Interviewer: What is the target, and where does the binder sit?

Designer: It is an NlpC/P60 family protein from Anaerostipes, possibly just one domain of it. The site is a largely hydrophobic patch spanning a helix and nearby strands and loops. The minibinder, 88 residues long, covers it with its second helix and three strands.

Interviewer: The target sequence is MLTGVDCSGFTMKIFQHFGYYLPHSSIFQRSYGTAVSWANKQPGDLICYNAINGIGHVGIYIGNNRVIHAGSTATGIHTSVANYRSVNCVRRIVR

The starting binder is EDEEEEITEEEVQEYKEEAKEENGDEMVRDLTKAVEALASLIGGKVLVAYITEKTVTNSDGTTTTTVVLRIVYRAKDGKYYVKDIPLT

A model of the two together, with the target as the first chain:
Amino acid sequence: MLTGVDCSGFTMKIFQHFGYYLPHSSIFQRSYGTAVSWANKQPGDLICYNAINGIGHVGIYIGNNRVIHAGSTATGIHTSVANYRSVNCVRRIVR
Amino acid sequence: EDEEEEITEEEVQEYKEEAKEENGDEMVRDLTKAVEALASLIGGKVLVAYITEKTVTNSDGTTTTTVVLRIVYRAKDGKYYVKDIPLT
């Protein structure tokens, strides 16, 4: 079974296709693009989540308080409430 | 990565129905807006975006299934295209 769709891989592959580099690390992705306040998040922004047990997480905000993300190889790609877990930051990659 | 493919207006409607069936109306609406925000380089209008599986039959008769973000859009030339971003 492939483990190729993890959270930062999901964001990395999508943004790479649109010409934007992201590292394969949810933690390092927090440093890319520009900071956006929670109130000003817009579709296409990264939502970077605080680590739980040392494991960070990241998804793409799609509007209406929803995030699309790869939860794990077992859960696949799905949507959740945008702040379903503690948020570290919102990053706008596309200018 | 696969090259974009020109499609007909009828095929656009077929892709829209597939998106609704596989992802549901709300996810399709939201994901389409998010992809349009990301797709500054396309220079056109994103019509529908959704997550689906793409299955290819290999030369040995086995199949390979890839999860893709499928994007259907109308380019500045007025023509319709579909493009798949492999996620696996």

What are the comparisons based on?

Designer: Every structure and outcome here comes from computer prediction, with no laboratory measurement. Each candidate is compared with the reference, the best design so far.

Interviewer: The first change is D30Q. In the binder's second helix, Asp30 rests against the target's Ile62 and Asn64 and hydrogen-bonds to the latter. What happens?

Designer: Predicted affinity is lower. Gln30 touches the target's Ile62 and Thr79 but loses Asn64. The longer, neutral side chain probably suits that hydrogen bond less well.

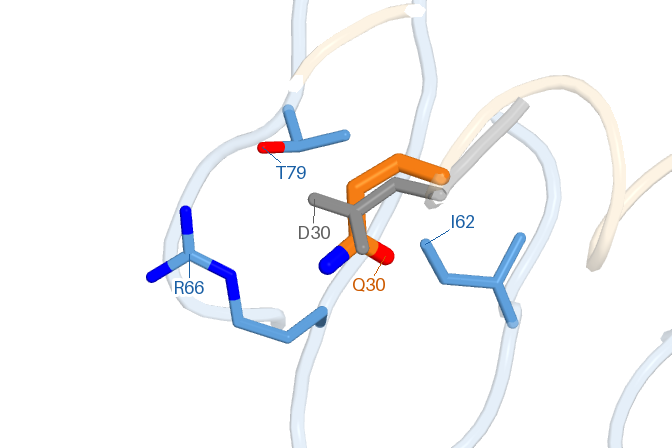
D30Q near the target's Ile62, Arg66 and Thr79, with the old binder laid onto the new pose, the old side chain gray, the new one orange and target residues blue. Dashes in these pictures mark polar contacts in a single prediction; the text goes by what most predictions agree on, which may be fewer bonds.

Interviewer: What about L38N? Further along that helix, Leu38 nestles among the target's Phe15, Phe18, Gly44 and Val94.

Designer: The modelled interaction gets much weaker. Of those partners, Asn38 keeps only Val94. A small polar amide is likely a poor filling for a pocket lined with aromatic rings.

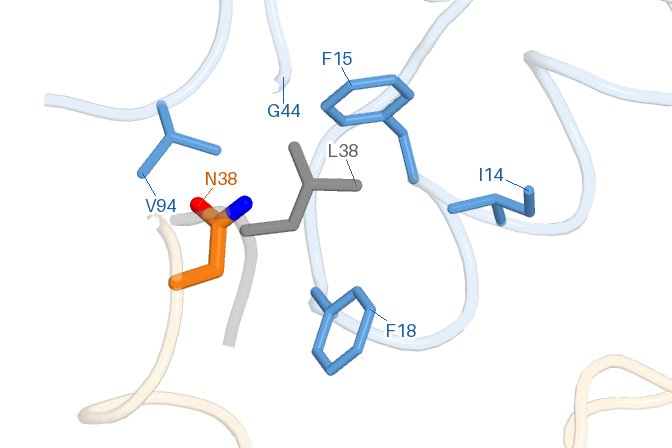
L38N with the target's Phe15, Phe18, Gly44 and Val94.

Interviewer: And R29A/D30Q? The binder's Arg29 only grazes the target's Asn64, to which Asp30 is bonded.

Designer: This is expected to be a weaker binder. Ala29 has no lasting contact, and Gln30 lies against the target's Ile62 and Arg66, again without the bond. The result resembles D30Q alone, so trimming the arginine offers no evident rescue.

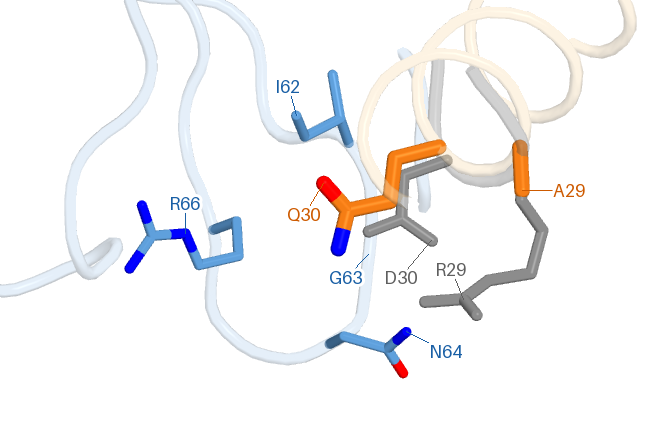
R29A/D30Q beside the target's Ile62, Asn64 and Arg66.

Interviewer: T88Q alters the binder's last residue, which brushes the target's Val5 and Lys13. How does it fare?

Designer: Predicted affinity is higher, and this becomes the reference. Gln88 hydrogen-bonds to the backbone of the target's Thr3, plausibly thanks to its longer reach. The binder's Asp2 also gains a bond to the target's His17, so the benefit may be partly indirect.

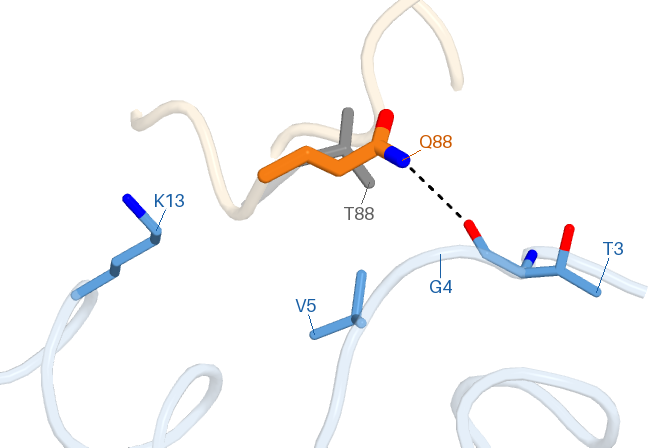
T88Q near the target's Thr3, Val5 and Lys13.

Interviewer: Take L38N/I85D. Leu38 fills its pocket, while Ile85, on the binder's third strand, lies against the target's His17 and Phe18.

Designer: Predicted affinity is far lower. The complex has no reliable pose, so I can't describe new contacts. Two hydrophobic side chains turn polar, but L38N is already very costly alone, which leaves the aspartate's share unknown.

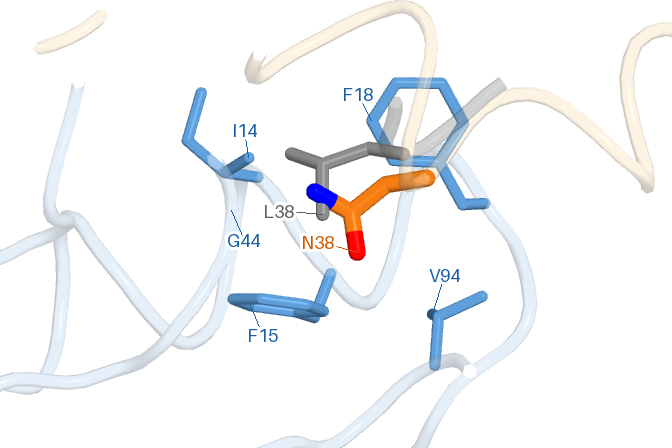
L38N, from L38N/I85D, with the target's Phe15, Phe18 and Val94.

Interviewer: What does D30S do to the aspartate's hold on the target's Ile62 and Asn64?

Designer: The modelled interaction gets much weaker. Ser30 touches only Ile62. The binder's Ala37 picks up the target's Pro43, but its Met27 leaves the target's Thr79 and the Asp2 bond disappears. Serine and glutamine both miss Asn64, suggesting that aspartate's length and charge help seat the helix.

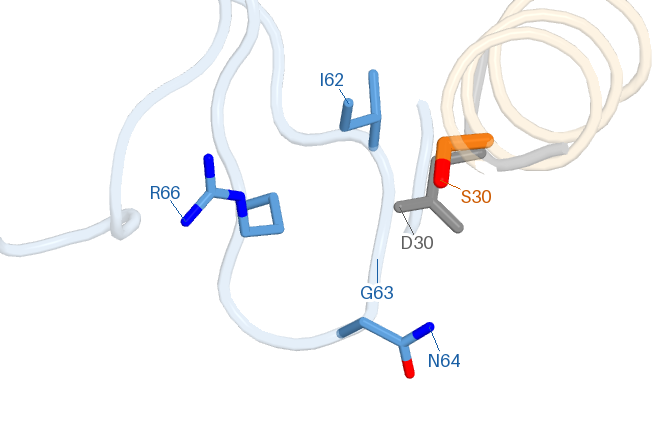
D30S beside the target's Ile62, Asn64 and Arg66.

Interviewer: S40K/L41R changes two residues of the binder's second helix, neither in steady contact with the target. What is predicted?

Designer: It is expected to be a stronger binder, and it takes over as the reference. Arg41 lies along the target's Tyr20 and hydrogen-bonds to it, as its long chain and polar tip allow. Lys40 has no stable partner here. Arginine is the likelier contributor, though the changes aren't separated.

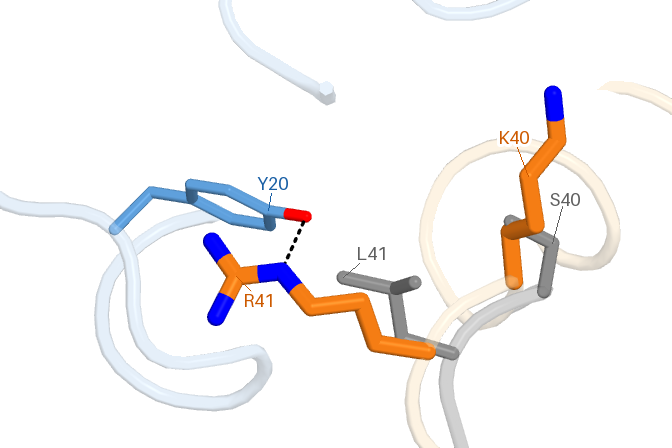
S40K/L41R near the target's Tyr20.

Interviewer: Next is I71Y, on the binder's second strand. In the reference, Ile71 makes only glancing contact with the target's Phe18.

Designer: The modelled interaction gets stronger, so Tyr71 joins the reference. It presses against the target's His17 and Phe18 and hydrogen-bonds to His17. A ring with a hydroxyl seems well matched to that aromatic, partly polar pair. The binder's Val35, Lys40 and Arg41 also gain contacts, with the target's Phe18, Val94 and Gly19 backbone respectively.

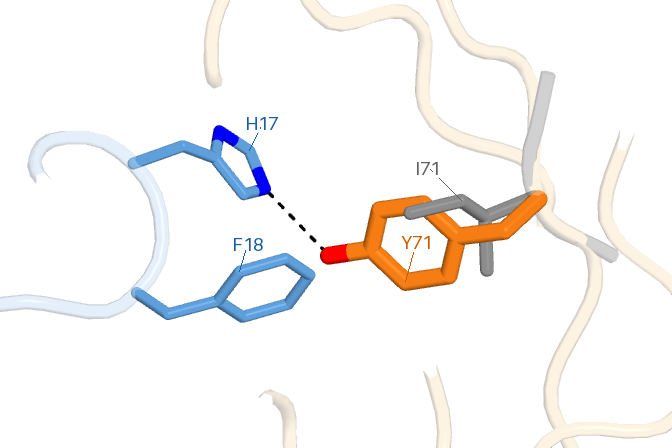
I71Y with the target's His17 and Phe18.

Interviewer: How about L31Y? Leu31, in the binder's second helix, leans on the target's Ile68.

Designer: Predicted affinity is much lower. Tyr31 reaches the target's Ile77 as well as Ile68, but the binder's Asp30 swaps the target's Asn64 for Thr79, and Met27 loses its contact there. I infer that the larger ring nudges the helix out of place.

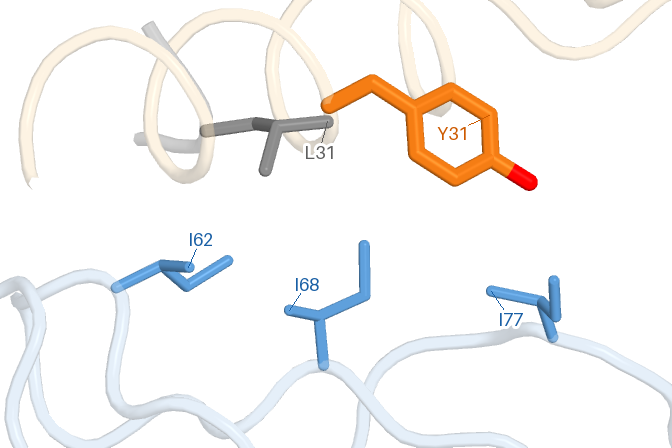
L31Y among the target's Ile62, Ile68 and Ile77.

Interviewer: And E53S, on the binder's first strand, where Glu53 has no regular target partner?

Designer: Predicted affinity is about the same, and the reference stays. Ser53 has no partner either, which fits a position outside the main interface.

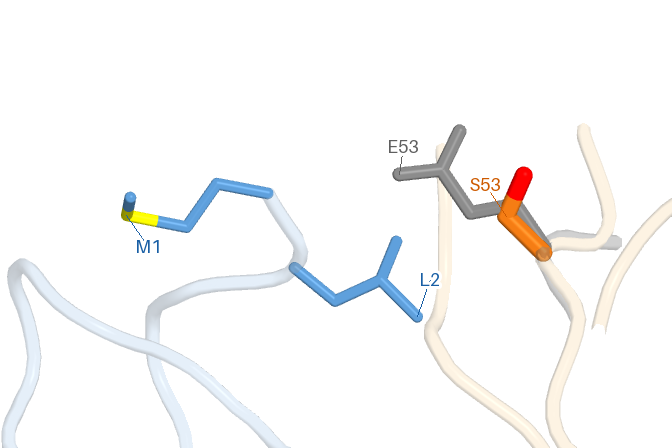
E53S near the target's Met1 and Leu2.

Interviewer: Consider R41L/I85H. The binder's Arg41 bonds to the target's Tyr20 and Gly19 backbone, and Ile85 covers the target's His17 and Phe18.

Designer: This is expected to be a far weaker binder. Leu41 loses both bonds and just skims Tyr20. His85 bonds to the target's His17 and Lys13 backbone but gives up Phe18. The binder's Glu53 and Leu69 gain contacts too, evidently without compensating. Either change could account for the drop.

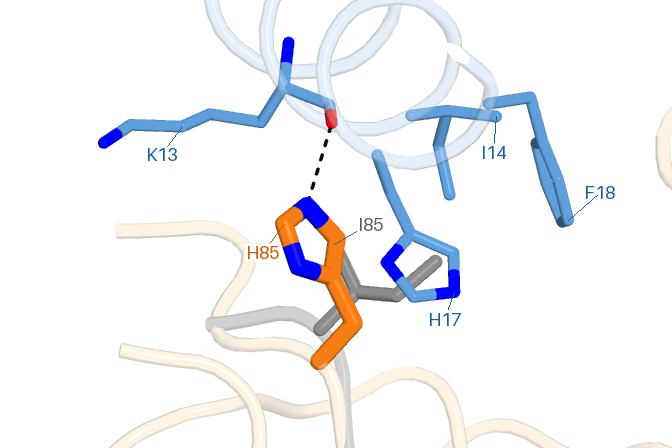
I85H, from R41L/I85H, with the target's Lys13, His17 and Phe18.

Interviewer: What comes of A34V? Ala34, in the binder's second helix, sits against the target's Pro43 and Ile62.

Designer: The modelled interaction gets much weaker. Val34 contacts the target's Ile60 and Ile62 but not Pro43, while the binder's Met27 and Asp30 lose the target's Thr79 and Asn64. The helix probably lies too close here to accommodate a branched side chain.

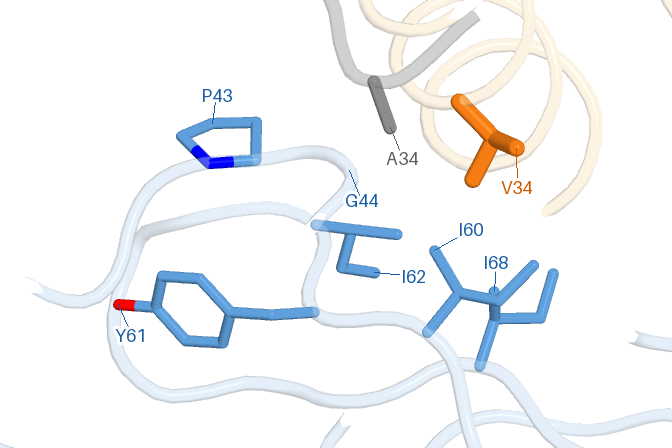
A34V with the target's Pro43, Ile60 and Ile62.

Interviewer: Now L38V/Q88N. In this reference, the binder's Leu38 contacts the target's Phe15, Phe18 and Gly44, while Gln88 only grazes the target's Val5 and Lys13.

Designer: Predicted affinity is essentially unchanged, so neither is kept. The pose shifts. Val38 meets the target's Ile14, Phe15 and Phe18, and Asn88 touches the target's Gly4 and bonds to its Thr3 backbone. The binder's Asp30 trades Asn64 for Thr79, so that original bond isn't indispensable. Valine may be tolerated because it keeps the pocket hydrophobic, though Asn88 could mask a cost.

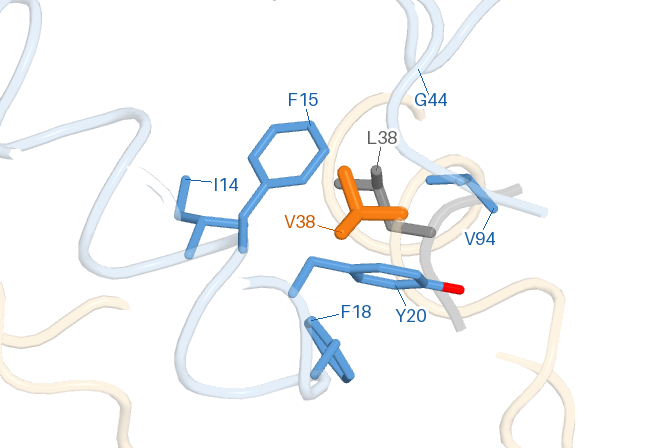
L38V, from L38V/Q88N, with the target's Ile14, Phe15 and Phe18.

Interviewer: What about K40T/I85F? The binder's Lys40 now lies along the target's Val94 and Arg95, with Ile85 still on the target's His17 and Phe18.

Designer: Predicted affinity is far lower. Thr40 keeps Val94 and bonds to the target's Tyr20. Phe85 contacts the target's Lys13, Ile14 and His17 but not Phe18, and the binder's Ile51 and Leu69 lose the target's Ile77 and Ile14. The ring may prop the strands away, but I can't separate that from losing the lysine.

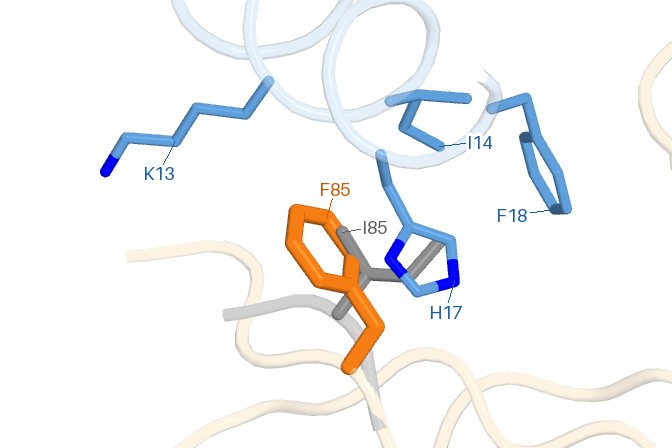
I85F, from K40T/I85F, with the target's Lys13, Ile14, His17 and Phe18.

Interviewer: E53Y puts a ring where the binder's Glu53 has no steady contact. Does that matter?

Designer: The modelled interaction holds about level, and Glu53 stays. Tyr53 does reach the target's Leu2, but a contact at this edge seems to add little.

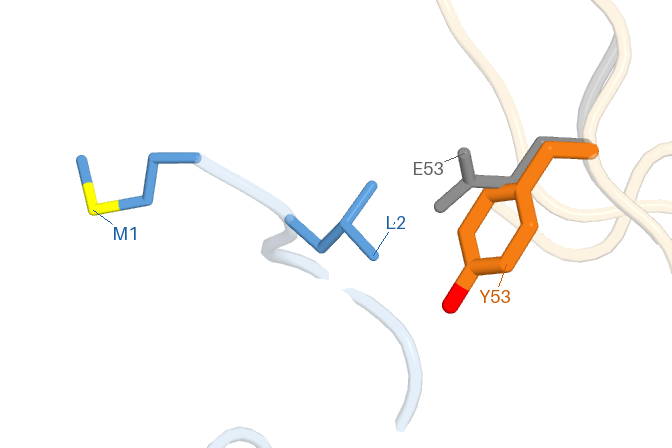
E53Y near the target's Met1 and Leu2.

Interviewer: And V35I/L38K? Both binder residues touch the target's Phe18, and Leu38 also meets the target's Phe15 and Gly44.

Designer: It is expected to be a much weaker binder. Ile35 keeps Phe18. Lys38 stretches across the pocket and bonds to the Gly44 backbone, while the binder's Lys40 loses the target's Val94 and Arg41 loses its bond to the target's Tyr20. Burying a charge among hydrophobic residues is the likely cost, though Ile35 may contribute.

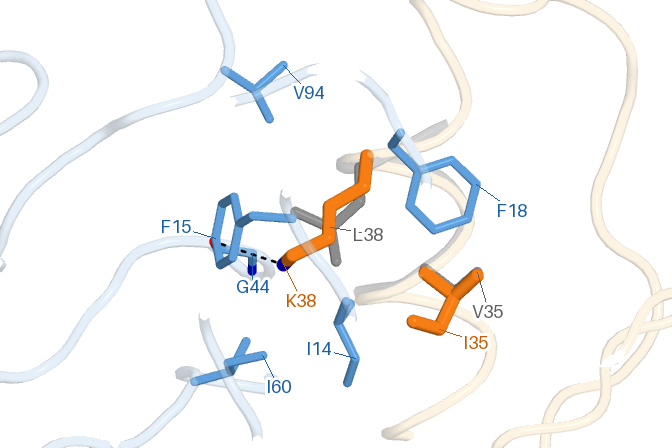
V35I/L38K with the target's Phe15, Phe18, Gly44 and Ile60.

Interviewer: What happens with L38F/P86L? Leu38 occupies the same pocket, and Pro86, on the binder's third strand, brushes the target's Lys13.

Designer: The modelled interaction gets far weaker. Leu86 still only brushes Lys13. Phe38 spreads over the target's Ile14, Phe15, Phe18, Tyr20 and Val94, but the binder's Ala34 and Ala39 lose the target's Pro43 and Phe18. The ring may be too bulky for the helix to settle, although removing proline could also matter.

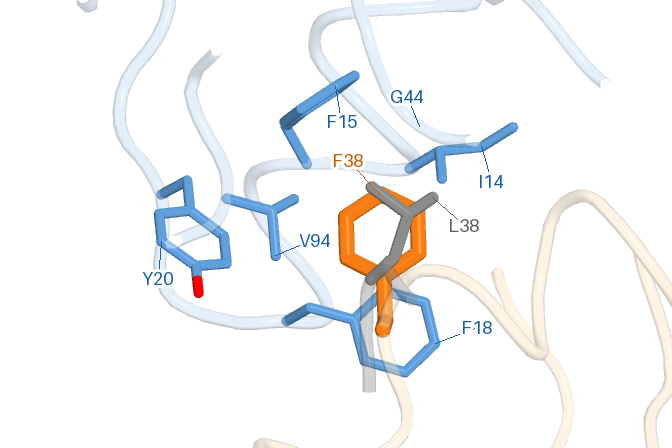
L38F, from L38F/P86L, with the target's Phe15, Phe18, Tyr20 and Val94.

Interviewer: What does A34D do, where the binder's alanine meets the target's Pro43 and Ile62?

Designer: Predicted affinity is much lower. Asp34 keeps Ile62 and bonds to the target's Gly44 backbone, but Pro43 is lost, as is the binder's Leu38 contact with Gly44. As with valine, space seems short, and a partly buried charge probably adds to the cost.

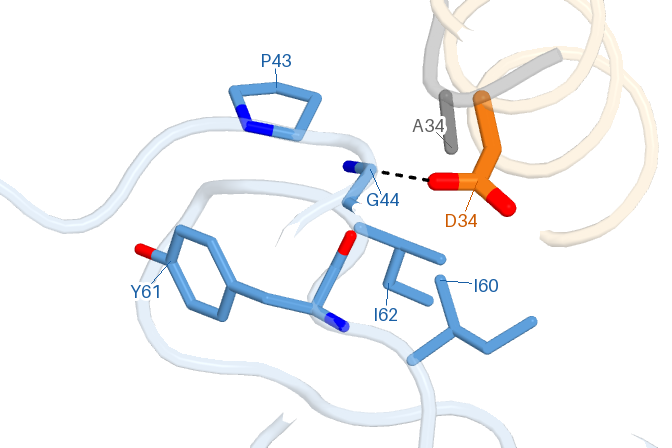
A34D with the target's Pro43, Gly44 and Ile62.

Interviewer: Which design comes out best overall?

Designer: The one carrying S40K/L41R/I71Y/T88Q. It is expected to be a far stronger binder than the start, and its interface is predicted with confidence.

Its sequence is EDEEEEITEEEVQEYKEEAKEENGDEMVRDLTKAVEALAKRIGGKVLVAYITEKTVTNSDGTTTTTVVLRYVYRAKDGKYYVKDIPLQ

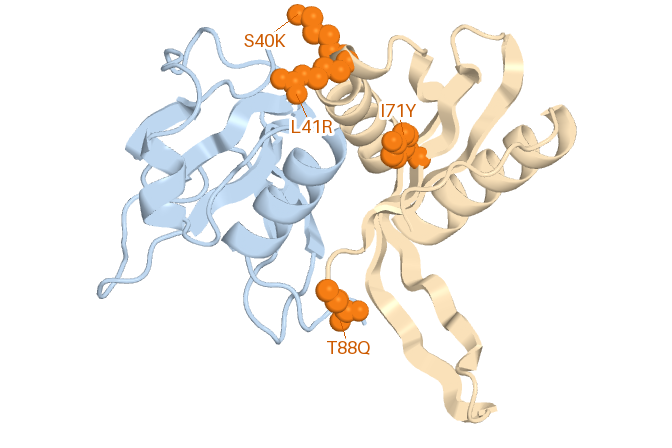
The final complex, with the target pale blue, the binder pale orange and side chains that differ from the start as orange spheres.

Interviewer: So what does this target want from a binder?

Designer: The predictions favor a closely seated helix with compact hydrophobic side chains: leucine at binder position 38 against the target's Phe15 and Phe18, alanine at 34 against its Pro43 and Ile62, and leucine at 31 on its Ile68. On the strands, they favor tyrosine at 71 against the target's His17 and Phe18, and probably isoleucine at 85, though that position only changes alongside others.

Around that core, they favor polar residues of suitable reach: the binder's Asp30 toward the target's Asn64, Arg41 toward its Tyr20 and Gly19, with Lys40 alongside, and glutamine at 88, whose own contact varies. Position 53 appears permissive. Avoid polar or charged groups at 34 and 38, and extra bulk at 31, 34 and probably 38. In these models, a new contact seldom pays when neighboring residues lose theirs.